The target was a DUF1330 domain-containing protein from Actinomycetota.

Target sequence: MAAYLVGIQTIVDSDALNRYIKAALPSMSEFGAKPLAVDLHAEVLEGTQKPPGSRVVIVEFESKEKLLAWYNSDGYQIAMRERVGALDGFALIADGLPT

Starting nanobody, numbered sequentially along the chain: EVQLVESGGGLVQAGGSLRLSCAASGSDSVFYQSRWYRQAPGKQRELVASIILGLTTKYVDSVKGRFTISRDNAENTLYLQMNSLKPEDTAVYYCWDSIATNPDDHYWGQGTQVTVSS

Structure prediction before any mutation:
Amino acid sequence: MAAYLVGIQTIVDSDALNRYIKAALPSMSEFGAKPLAVDLHAEVLEGTQKPPGSRVVIVEFESKEKLLAWYNSDGYQIAMRERVGALDGFALIADGLPT
Amino acid sequence: EVQLVESGGGLVQAGGSLRLSCAASGSDSVFYQSRWYRQAPGKQRELVASIILGLTTKYVDSVKGRFTISRDNAENTLYLQMNSLKPEDTAVYYCWDSIATNPDDHYWGQGTQVTVSS
Repeated sequence: MAAYLVGIQTIVDSDALNRYIKAALPSMSEFGAKPLAVDLHAEVLEGTQKPPGSRVVIVEFESKEKLLAWYNSDGYQIAMRERVGALDGFALIADGLPT
Repeated sequence: EVQLVESGGGLVQAGGSLRLSCAASGSDSVFYQSRWYRQAPGKQRELVASIILGLTTKYVDSVKGRFTISRDNAENTLYLQMNSLKPEDTAVYYCWDSIATNPDDHYWGQGTQVTVSS
């Protein structure tokens, strides 16, 4: 079953974000991360609660185990140091449907 | 300022191969999405292939299995490997890049001519 990393965020420091993305790419490639969307202007279709930002990132992994292995990898955790102060919001995991 | 320069175009016989390159200069930014477009004489510019963050690729149906888009992030260079070329592939090929931190900022190359003879 695929798993999805979903980020809903505001960019606070674009230079830090650039360094973070650059540092994260090798581990994303190693663990088979597949970016599906990066949208800076995601629109609320309905609902009363405001999301923490309009930057929506959707990344597919072949499984939740692979996503968590990537997240906990030394390579990604080093890249996380560059992300400090770059983004406000959250990232979550969603399970894909069974095939 | 980001500048994109294509190279690798030329004249090739049908069935042949070419590799296009698009070198980016003037920025240390990560490119979010990179694309190759082409424009044949008398036609509108059309998307050929795209790649997101060097990871996810998409192709127009007419080039699937023949063309491969790739990106060397270390050299900040975008490639289009074109195999099994047909006369219908004759066009000016343009690269297009957007910046990962602001996808609304995008840049075009000047284009490189690809001519496929029968």

All structures and binding effects here are model predictions, and experiments might show something different.

The first mutant changed the nanobody's leucine 55 to tyrosine in CDR2, and isoleucine 99 to proline and threonine 101 to valine in CDR3. Leu55 had rested on target Met28, Ser29 and Pro35, and Thr101 on Ser14, Leu17 and Asn18, while Ile99 had no lasting contact. The mutant was predicted to associate more readily than the starting design and became the incumbent, the design on which later mutants were built.

Tyr55 lay against target Ser29, Ala33 and Pro35 and hydrogen-bonded to the Ala33 backbone. Val101 kept Leu17 and Asn18, and Pro99 stayed clear of the target. Elsewhere, binder Leu53 gained target Leu25 and binder Ala100 gained Ile21, although binder residues 28, 32 and 56 lost hydrogen bonds to the target. The new nonpolar packing may have outweighed those losses.

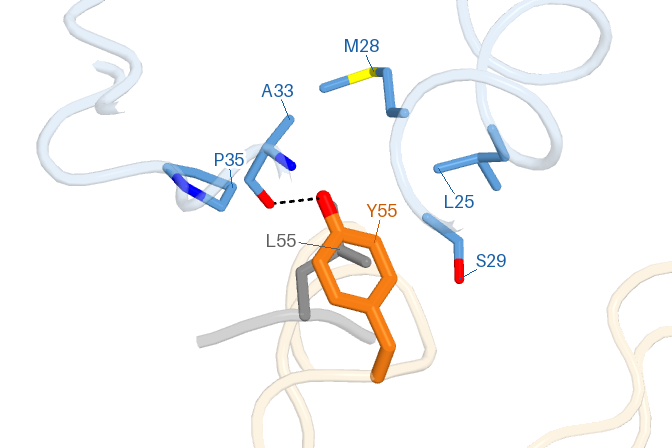
Leucine 55 to tyrosine near target Met28, Ser29, Ala33 and Pro35, with the old side chain gray, the new one orange and target residues blue. Throughout, dashed lines are the polar contacts of just the one model drawn; only those that persist from model to model count as bonds in the text.

The next mutant changed isoleucine 52 to leucine and tyrosine 55 to leucine, both in CDR2. Ile52 had only grazed target Pro35, beside the Tyr55 site. Relative to the incumbent, the pair weakened the predicted association. Leu52 packed against Pro35, but Leu55, though touching Ser29 and Pro35, lost Ala33. A leucine side chain cannot hydrogen-bond, which may explain the cost.

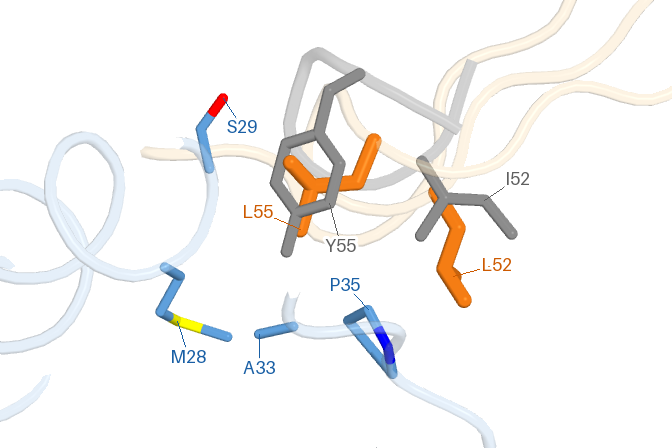
Tyrosine 55 to leucine and isoleucine 52 to leucine near target Ser29, Ala33 and Pro35.

Serine 29 to methionine, in CDR1, was combined with proline 103 to valine, in CDR3. The serine had brushed target Asn18, and the proline had leaned on Leu40. This mutant showed improved binding in the model and became the incumbent. Met29 remained peripheral, whereas Val103 reached both Val38 and Leu40. A branched hydrocarbon suits that nonpolar pair, making valine the likelier contributor, although it was not tested alone.

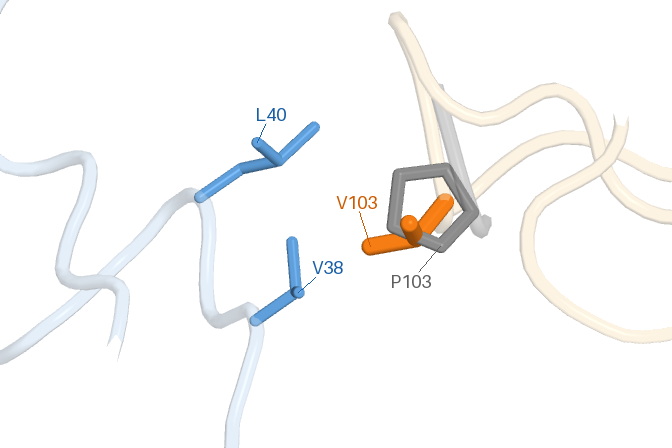
Proline 103 to valine beside target Val38 and Leu40.

Methionine 29 to phenylalanine came with leucine 53 to glycine. Met29 had scarcely met target Asn18, while Leu53 in CDR2 had bridged Leu25 and Pro35. The computed interface was far poorer than the incumbent's. Phe29 found no stable partner, and Gly53 only skimmed Leu25. Binder Tyr32 picked up Leu25, but binder Val30 lost its backbone hydrogen bond to Asn18. Removing the leucine side chain probably left a gap between the target's helix and strand.

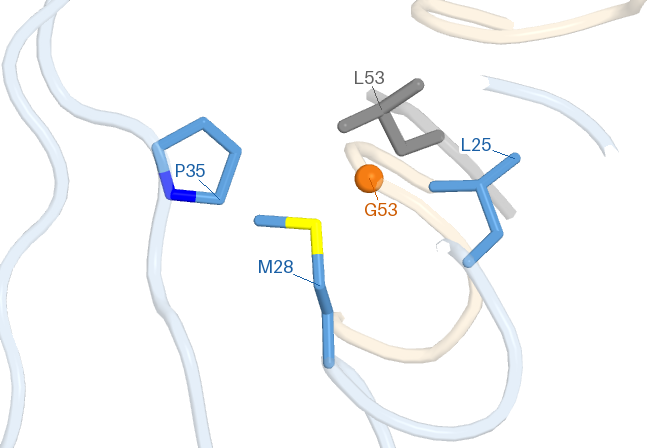
Leucine 53 to glycine near target Leu25, Met28 and Pro35.

In CDR3, alanine 100 to isoleucine was paired with valine 101 to tyrosine. Ala100 had sat on target Ile21, and Val101 on Leu17 and Asn18. The mutant was predicted to associate much less readily than the incumbent. Ile100 merely brushed Asn18, and Tyr101 lay against Ser14. Both original contacts were gone, suggesting that the larger side chains could not fit against this helix.

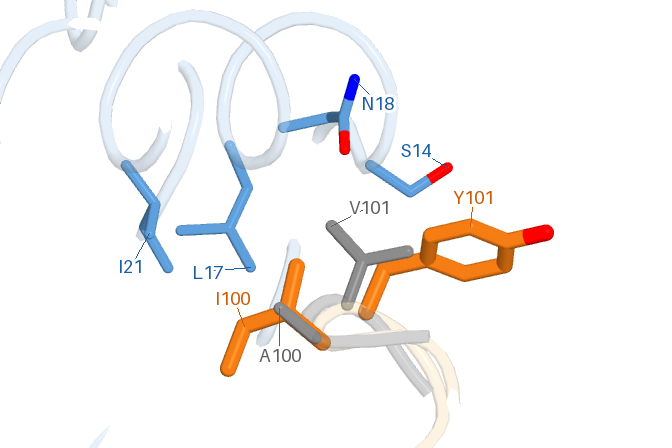
Valine 101 to tyrosine and alanine 100 to isoleucine near target Ser14, Leu17, Asn18 and Ile21.

Another mutant changed valine 101 to threonine and aspartate 104 to tyrosine. Val101 had covered target Leu17 and Asn18, and Asp104 in CDR3 had hydrogen-bonded to His41. The substitutions greatly weakened the modelled association. Thr101 kept the same partners, while Tyr104 lay on Leu40 and His41 and hydrogen-bonded to Asp39. Losing the carboxylate's bond to histidine may have mattered, but the contacts did not explain so large a drop.

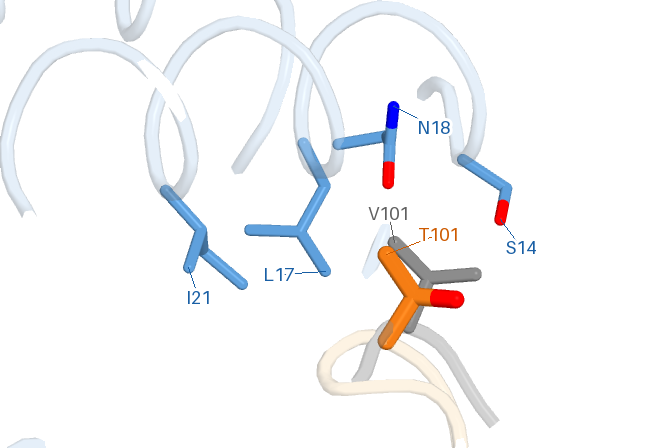
Valine 101 to threonine near target Leu17 and Asn18.

Alanine 100 to phenylalanine and valine 103 to tryptophan replaced the residues touching target Ile21 and the Val38 and Leu40 pair, respectively. The mutant showed sharply reduced binding in the prediction. Phe100 reached Ile21 and Val38, and Trp103 spread across Val38, Asp39 and Leu40, but binder Leu53 lost target Leu25. The rings may have propped the nanobody away from its CDR2 site, so touching more residues need not mean fitting better.

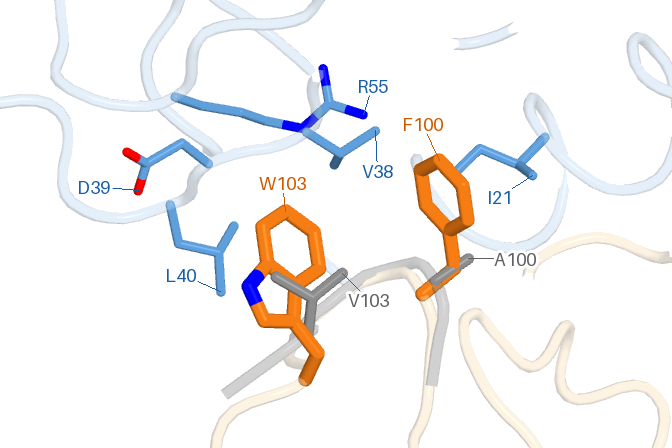
Valine 103 to tryptophan and alanine 100 to phenylalanine near target Ile21, Val38, Asp39 and Leu40.

Isoleucine 52 to leucine was next joined by aspartate 104 to asparagine. Ile52 had been resting on target Pro35, and Asp104 bonding to His41. The interface was predicted to be worse than the incumbent's. Leu52 preserved the Pro35 contact, but Asn104 made only glancing contact with Leu40 and His41. Since asparagine resembles aspartate in shape, the missing charge was a plausible cause.

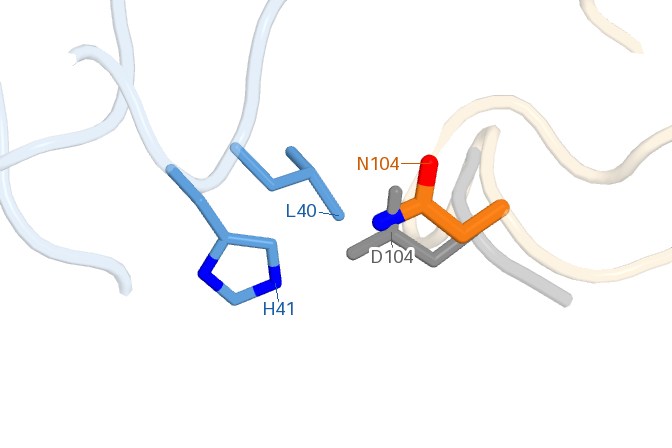
Aspartate 104 to asparagine beside target Leu40 and His41.

Tyrosine 55 to leucine and aspartate 104 to threonine altered the residues that hydrogen-bonded to target Ala33 and His41. This mutant was expected to associate less readily than the incumbent. Leu55 settled on Met28, Ser29 and Pro35, and Thr104 hardly reached His41. Both hydrogen bonds disappeared, and leucine's packing apparently did not compensate.

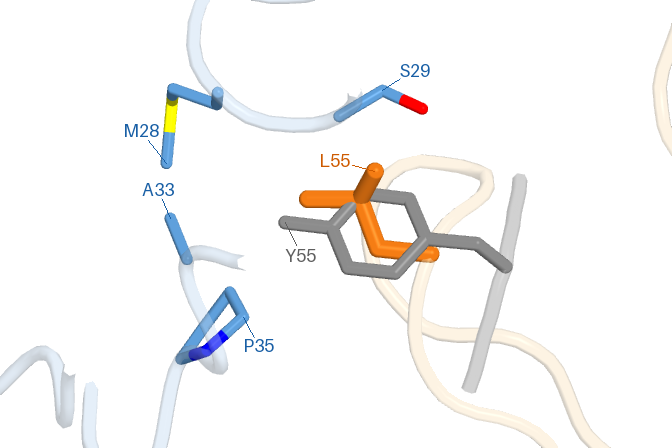
Tyrosine 55 to leucine near target Met28, Ser29, Ala33 and Pro35.

A triple mutant changed tyrosine 55 to serine, valine 101 to serine and valine 103 to aspartate. The old residues had engaged target Ala33 and Pro35, Leu17 and Asn18, and Val38 and Leu40, respectively. Relative to the incumbent, the predicted association weakened greatly.

Ser55 only skimmed its site, Ser101 shifted to target Ser14, and Asp103 retained just Leu40. Binder Ala100 and Asn102 lost Ile21 and Leu40. Binder Thr56 gained a hydrogen bond to the Pro35 backbone and binder Asn73 reached Leu25, but the small polar replacements probably covered the nonpolar surface too poorly.

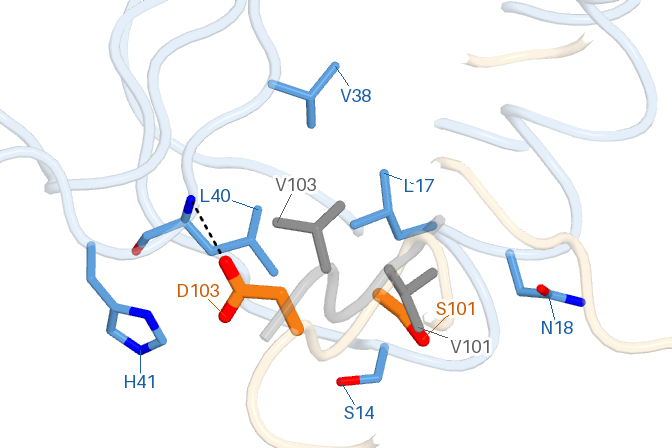
Valine 101 to serine and valine 103 to aspartate near target Ser14, Leu17, Val38 and Leu40.

Tyrosine 32 to proline, in CDR1, accompanied asparagine 102 to aspartate, in CDR3. Tyr32 had lain on target Val38, and Asn102 on Leu40. The mutant showed much poorer modelled binding. Pro32 lost steady contact, Asp102 barely reached Leu40, and binder Ala100 and Val103 lost Ile21 and Val38. Binder Gln33 gained a hydrogen bond to the Val38 backbone, and Thr56 met target Lys34. Such scattered changes suggested shifted loops, perhaps because proline restricts the backbone.

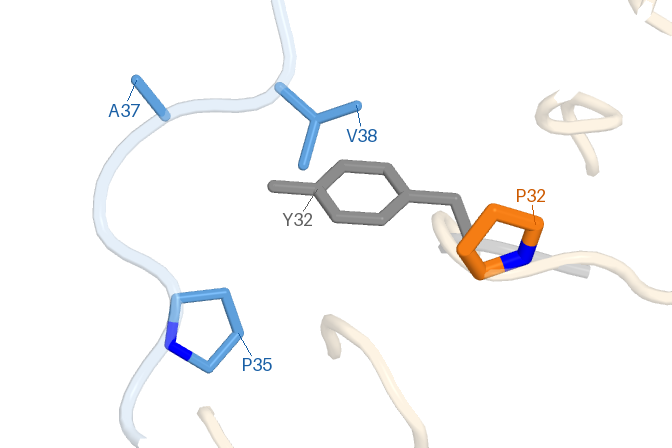
Tyrosine 32 to proline near target Pro35, Ala37 and Val38.

The following mutant changed isoleucine 52 to methionine, tyrosine 55 to arginine and valine 103 to threonine. Ile52 and Tyr55 had shared target Pro35, with Tyr55 also bonding to Ala33, and Val103 had covered Val38 and Leu40. Its computed interface fell below the incumbent's. Arg55 kept the Ala33 hydrogen bond, but neither it nor Met52 packed against Pro35. Thr103 loosened from its partners, and binder Leu53 lost Leu25. The hydrogen bond seemed insufficient without the surrounding packing.

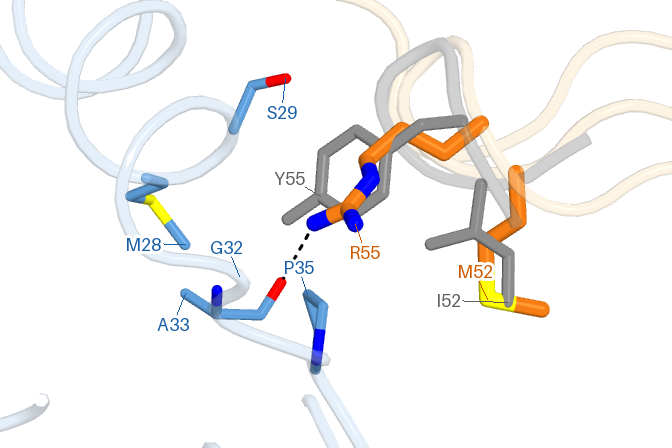
Tyrosine 55 to arginine and isoleucine 52 to methionine near target Ala33 and Pro35.

Aspartate 28 to tryptophan, in CDR1, was combined with leucine 53 to phenylalanine and tyrosine 55 to leucine. Asp28 had made a backbone hydrogen bond to target Asn18, Leu53 had spanned Leu25 and Pro35, and Tyr55 had held Ala33 and Pro35. The mutant was predicted to associate far less readily. Trp28 kept its bond and added Lys22, and Phe53 kept both partners, but Leu55 only grazed target Ser29. The larger ring at 53 may have displaced its neighbour.

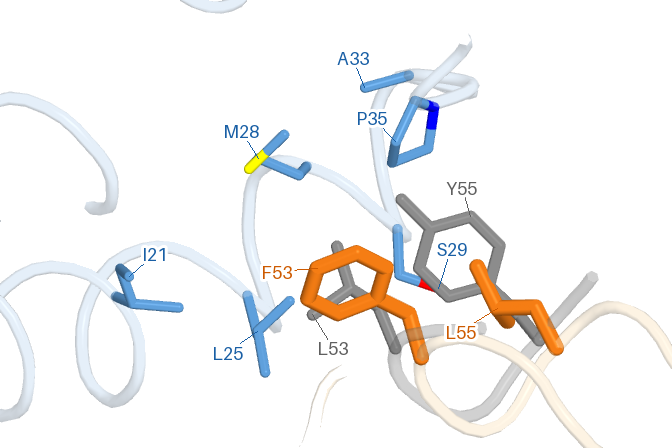
Leucine 53 to phenylalanine and tyrosine 55 to leucine near target Leu25, Ser29 and Pro35.

Methionine 29 to serine and tyrosine 55 to leucine restored two starting residues. Met29 had lightly touched target Asn18, while Tyr55 had engaged Ala33 and Pro35. The reversions weakened the predicted association. Binder Ser29 was as marginal as the methionine, and Leu55 packed only against the target's Ser29. With so little changing at position 29, loss of the tyrosine was the likelier cause.

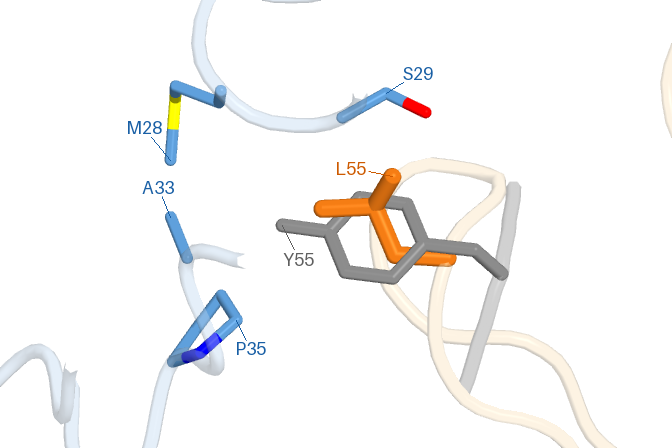
Tyrosine 55 to leucine beside target Ser29, Ala33 and Pro35.

Aspartate 28 to glutamate, methionine 29 to leucine and aspartate 104 to glutamine were made together. Asp28 had bonded through its backbone to target Asn18, which Met29 brushed, and Asp104 had bonded to His41. The mutant showed reduced binding in the model. Glu28 kept the backbone bond and formed a salt bridge with Lys22, while Leu29 stayed marginal. Gln104 touched His41 without hydrogen-bonding to it, a loss the salt bridge apparently did not offset.

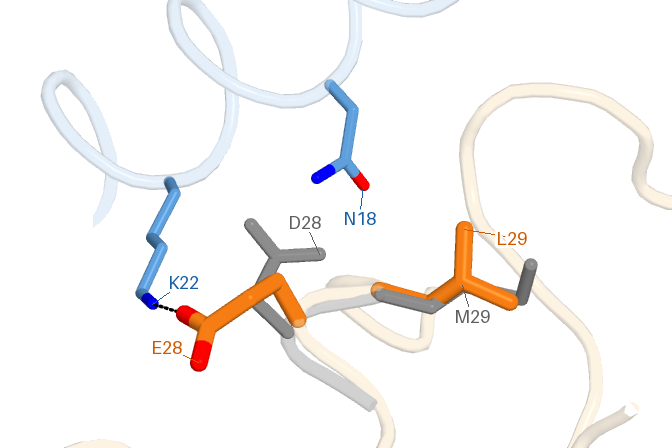
Aspartate 28 to glutamate and methionine 29 to leucine near target Asn18 and Lys22.

Aspartate 28 to asparagine was paired with valine 101 to asparagine. Both old residues had met target Asn18, and the valine also Leu17. The predicted interface was about equal to that of the incumbent, which was retained. Asn28 preserved the backbone bond. Asn101 kept both partners and hydrogen-bonded to the Ser14 backbone, while binder Asn102 lost Leu40. Position 101 thus seemed to tolerate a polar residue that still fitted against the helix.

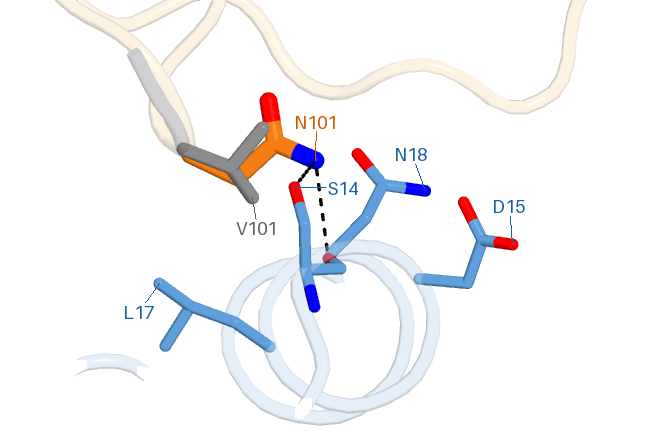
Valine 101 to asparagine near target Ser14, Leu17 and Asn18.

In CDR1, tyrosine 32 to leucine came with glutamine 33 to glutamate. Tyr32 had rested on target Val38, and Gln33 had no persistent partner. This mutant was predicted to associate more readily and became the incumbent. Leu32 still packed against Val38, Glu33 remained out of contact, and binder Asn102 lost Leu40. Leucine may fit the valine more neatly, but the contacts offered no clear explanation.

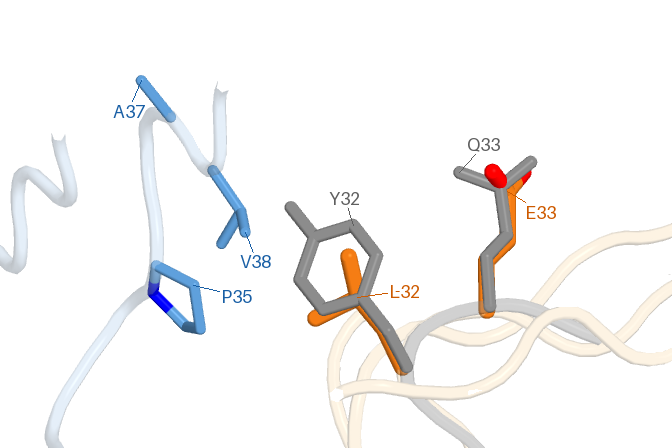
Tyrosine 32 to leucine and glutamine 33 to glutamate near target Pro35, Ala37 and Val38.

Threonine 56 to glutamine, in CDR2, was combined with valine 101 to isoleucine. Thr56 had just reached target Lys34, and Val101 had lain on Leu17 and Asn18. Relative to the incumbent, the pair strengthened the modelled association and was carried forward. Gln56 packed against Lys34, and Ile101 kept the valine's partners, although binder Asp28 lost a salt bridge with Lys22. Each slightly longer side chain may have filled its site more fully.

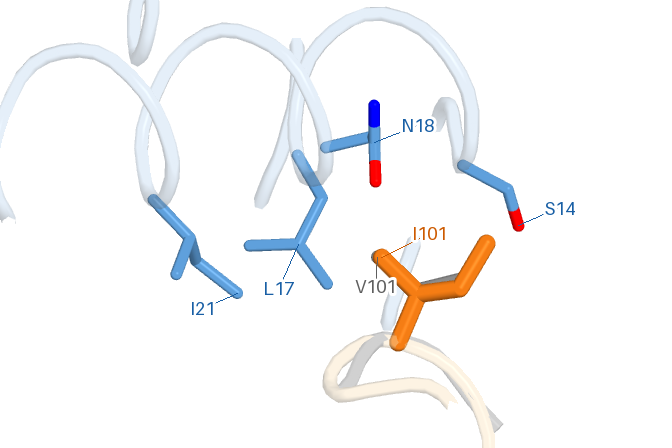
Valine 101 to isoleucine beside target Leu17, Asn18 and Ile21.

Valine 30 to tryptophan, in CDR1, was paired with valine 103 to methionine. Val30 had nestled among target Asn18, Ile21 and Lys22, with a backbone hydrogen bond to Asn18, and Val103 had covered Val38 and Leu40. The mutant showed greatly reduced predicted binding. It could not be placed reliably on the target, so its contacts were unknown. Tryptophan may have been too large for the valine's site, though methionine could also have contributed.

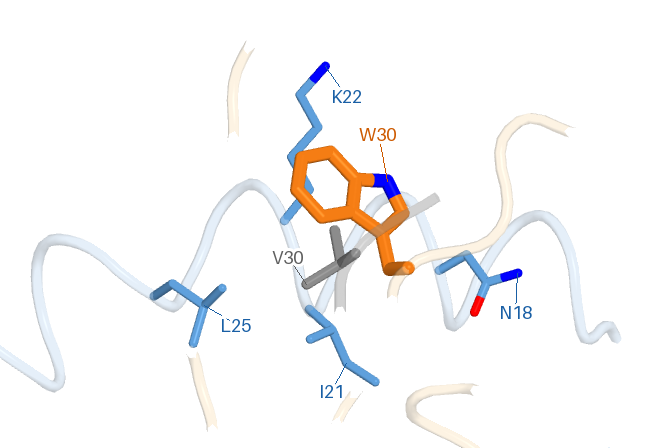
Valine 30 to tryptophan near target Asn18, Ile21, Lys22 and Leu25.

The best design overall was therefore the mutant that introduced Gln56 and Ile101. It also carried Met29, Leu32, Glu33, Tyr55, Pro99 and Val103 from earlier rounds. Its interface was modelled with confidence, and it was predicted to bind far better than the starting nanobody.

Final sequence: EVQLVESGGGLVQAGGSLRLSCAASGSDMVFLESRWYRQAPGKQRELVASIILGYQTKYVDSVKGRFTISRDNAENTLYLQMNSLKPEDTAVYYCWDSPAINVDDHYWGQGTQVTVSS

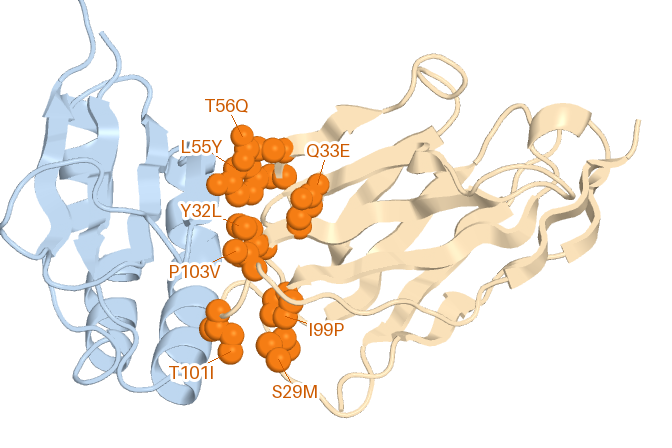
The final complex, with the target pale blue, the binder pale orange and side chains that differ from the start shown as orange spheres.

For this target, the predictions favored closely fitted, mostly aliphatic side chains supported by hydrogen bonds. Along the target's helical face, they favored valine at binder position 30 against Asn18, Ile21 and Lys22, a small alanine at 100 against Ile21, and isoleucine at 101 against Leu17 and Asn18. The backbones of binder residues 28 and 30 bonded to Asn18. In CDR2, Ile52 and Leu53 covered target Pro35, with Leu53 also reaching Leu25. Position 55 did best as tyrosine, which could both pack and bond to the Ala33 backbone, and Gln56 lay along Lys34. Around target Val38 and Leu40, the preferred residues were leucine at 32 and valine at 103, with Asn102 against Leu40 and aspartate at 104 to bond with His41.

The predictions disfavored mutants with aromatic bulk at binder positions 30, 53, 100, 101 or 103, glycine at 53, proline at 32 or polar residues at 103, and all those that replaced Tyr55 or Asp104. A salt bridge to target Lys22 appeared dispensable. Because every mutant combined substitutions, these preferences were inferred from patterns across mutants and were not established for any residue alone.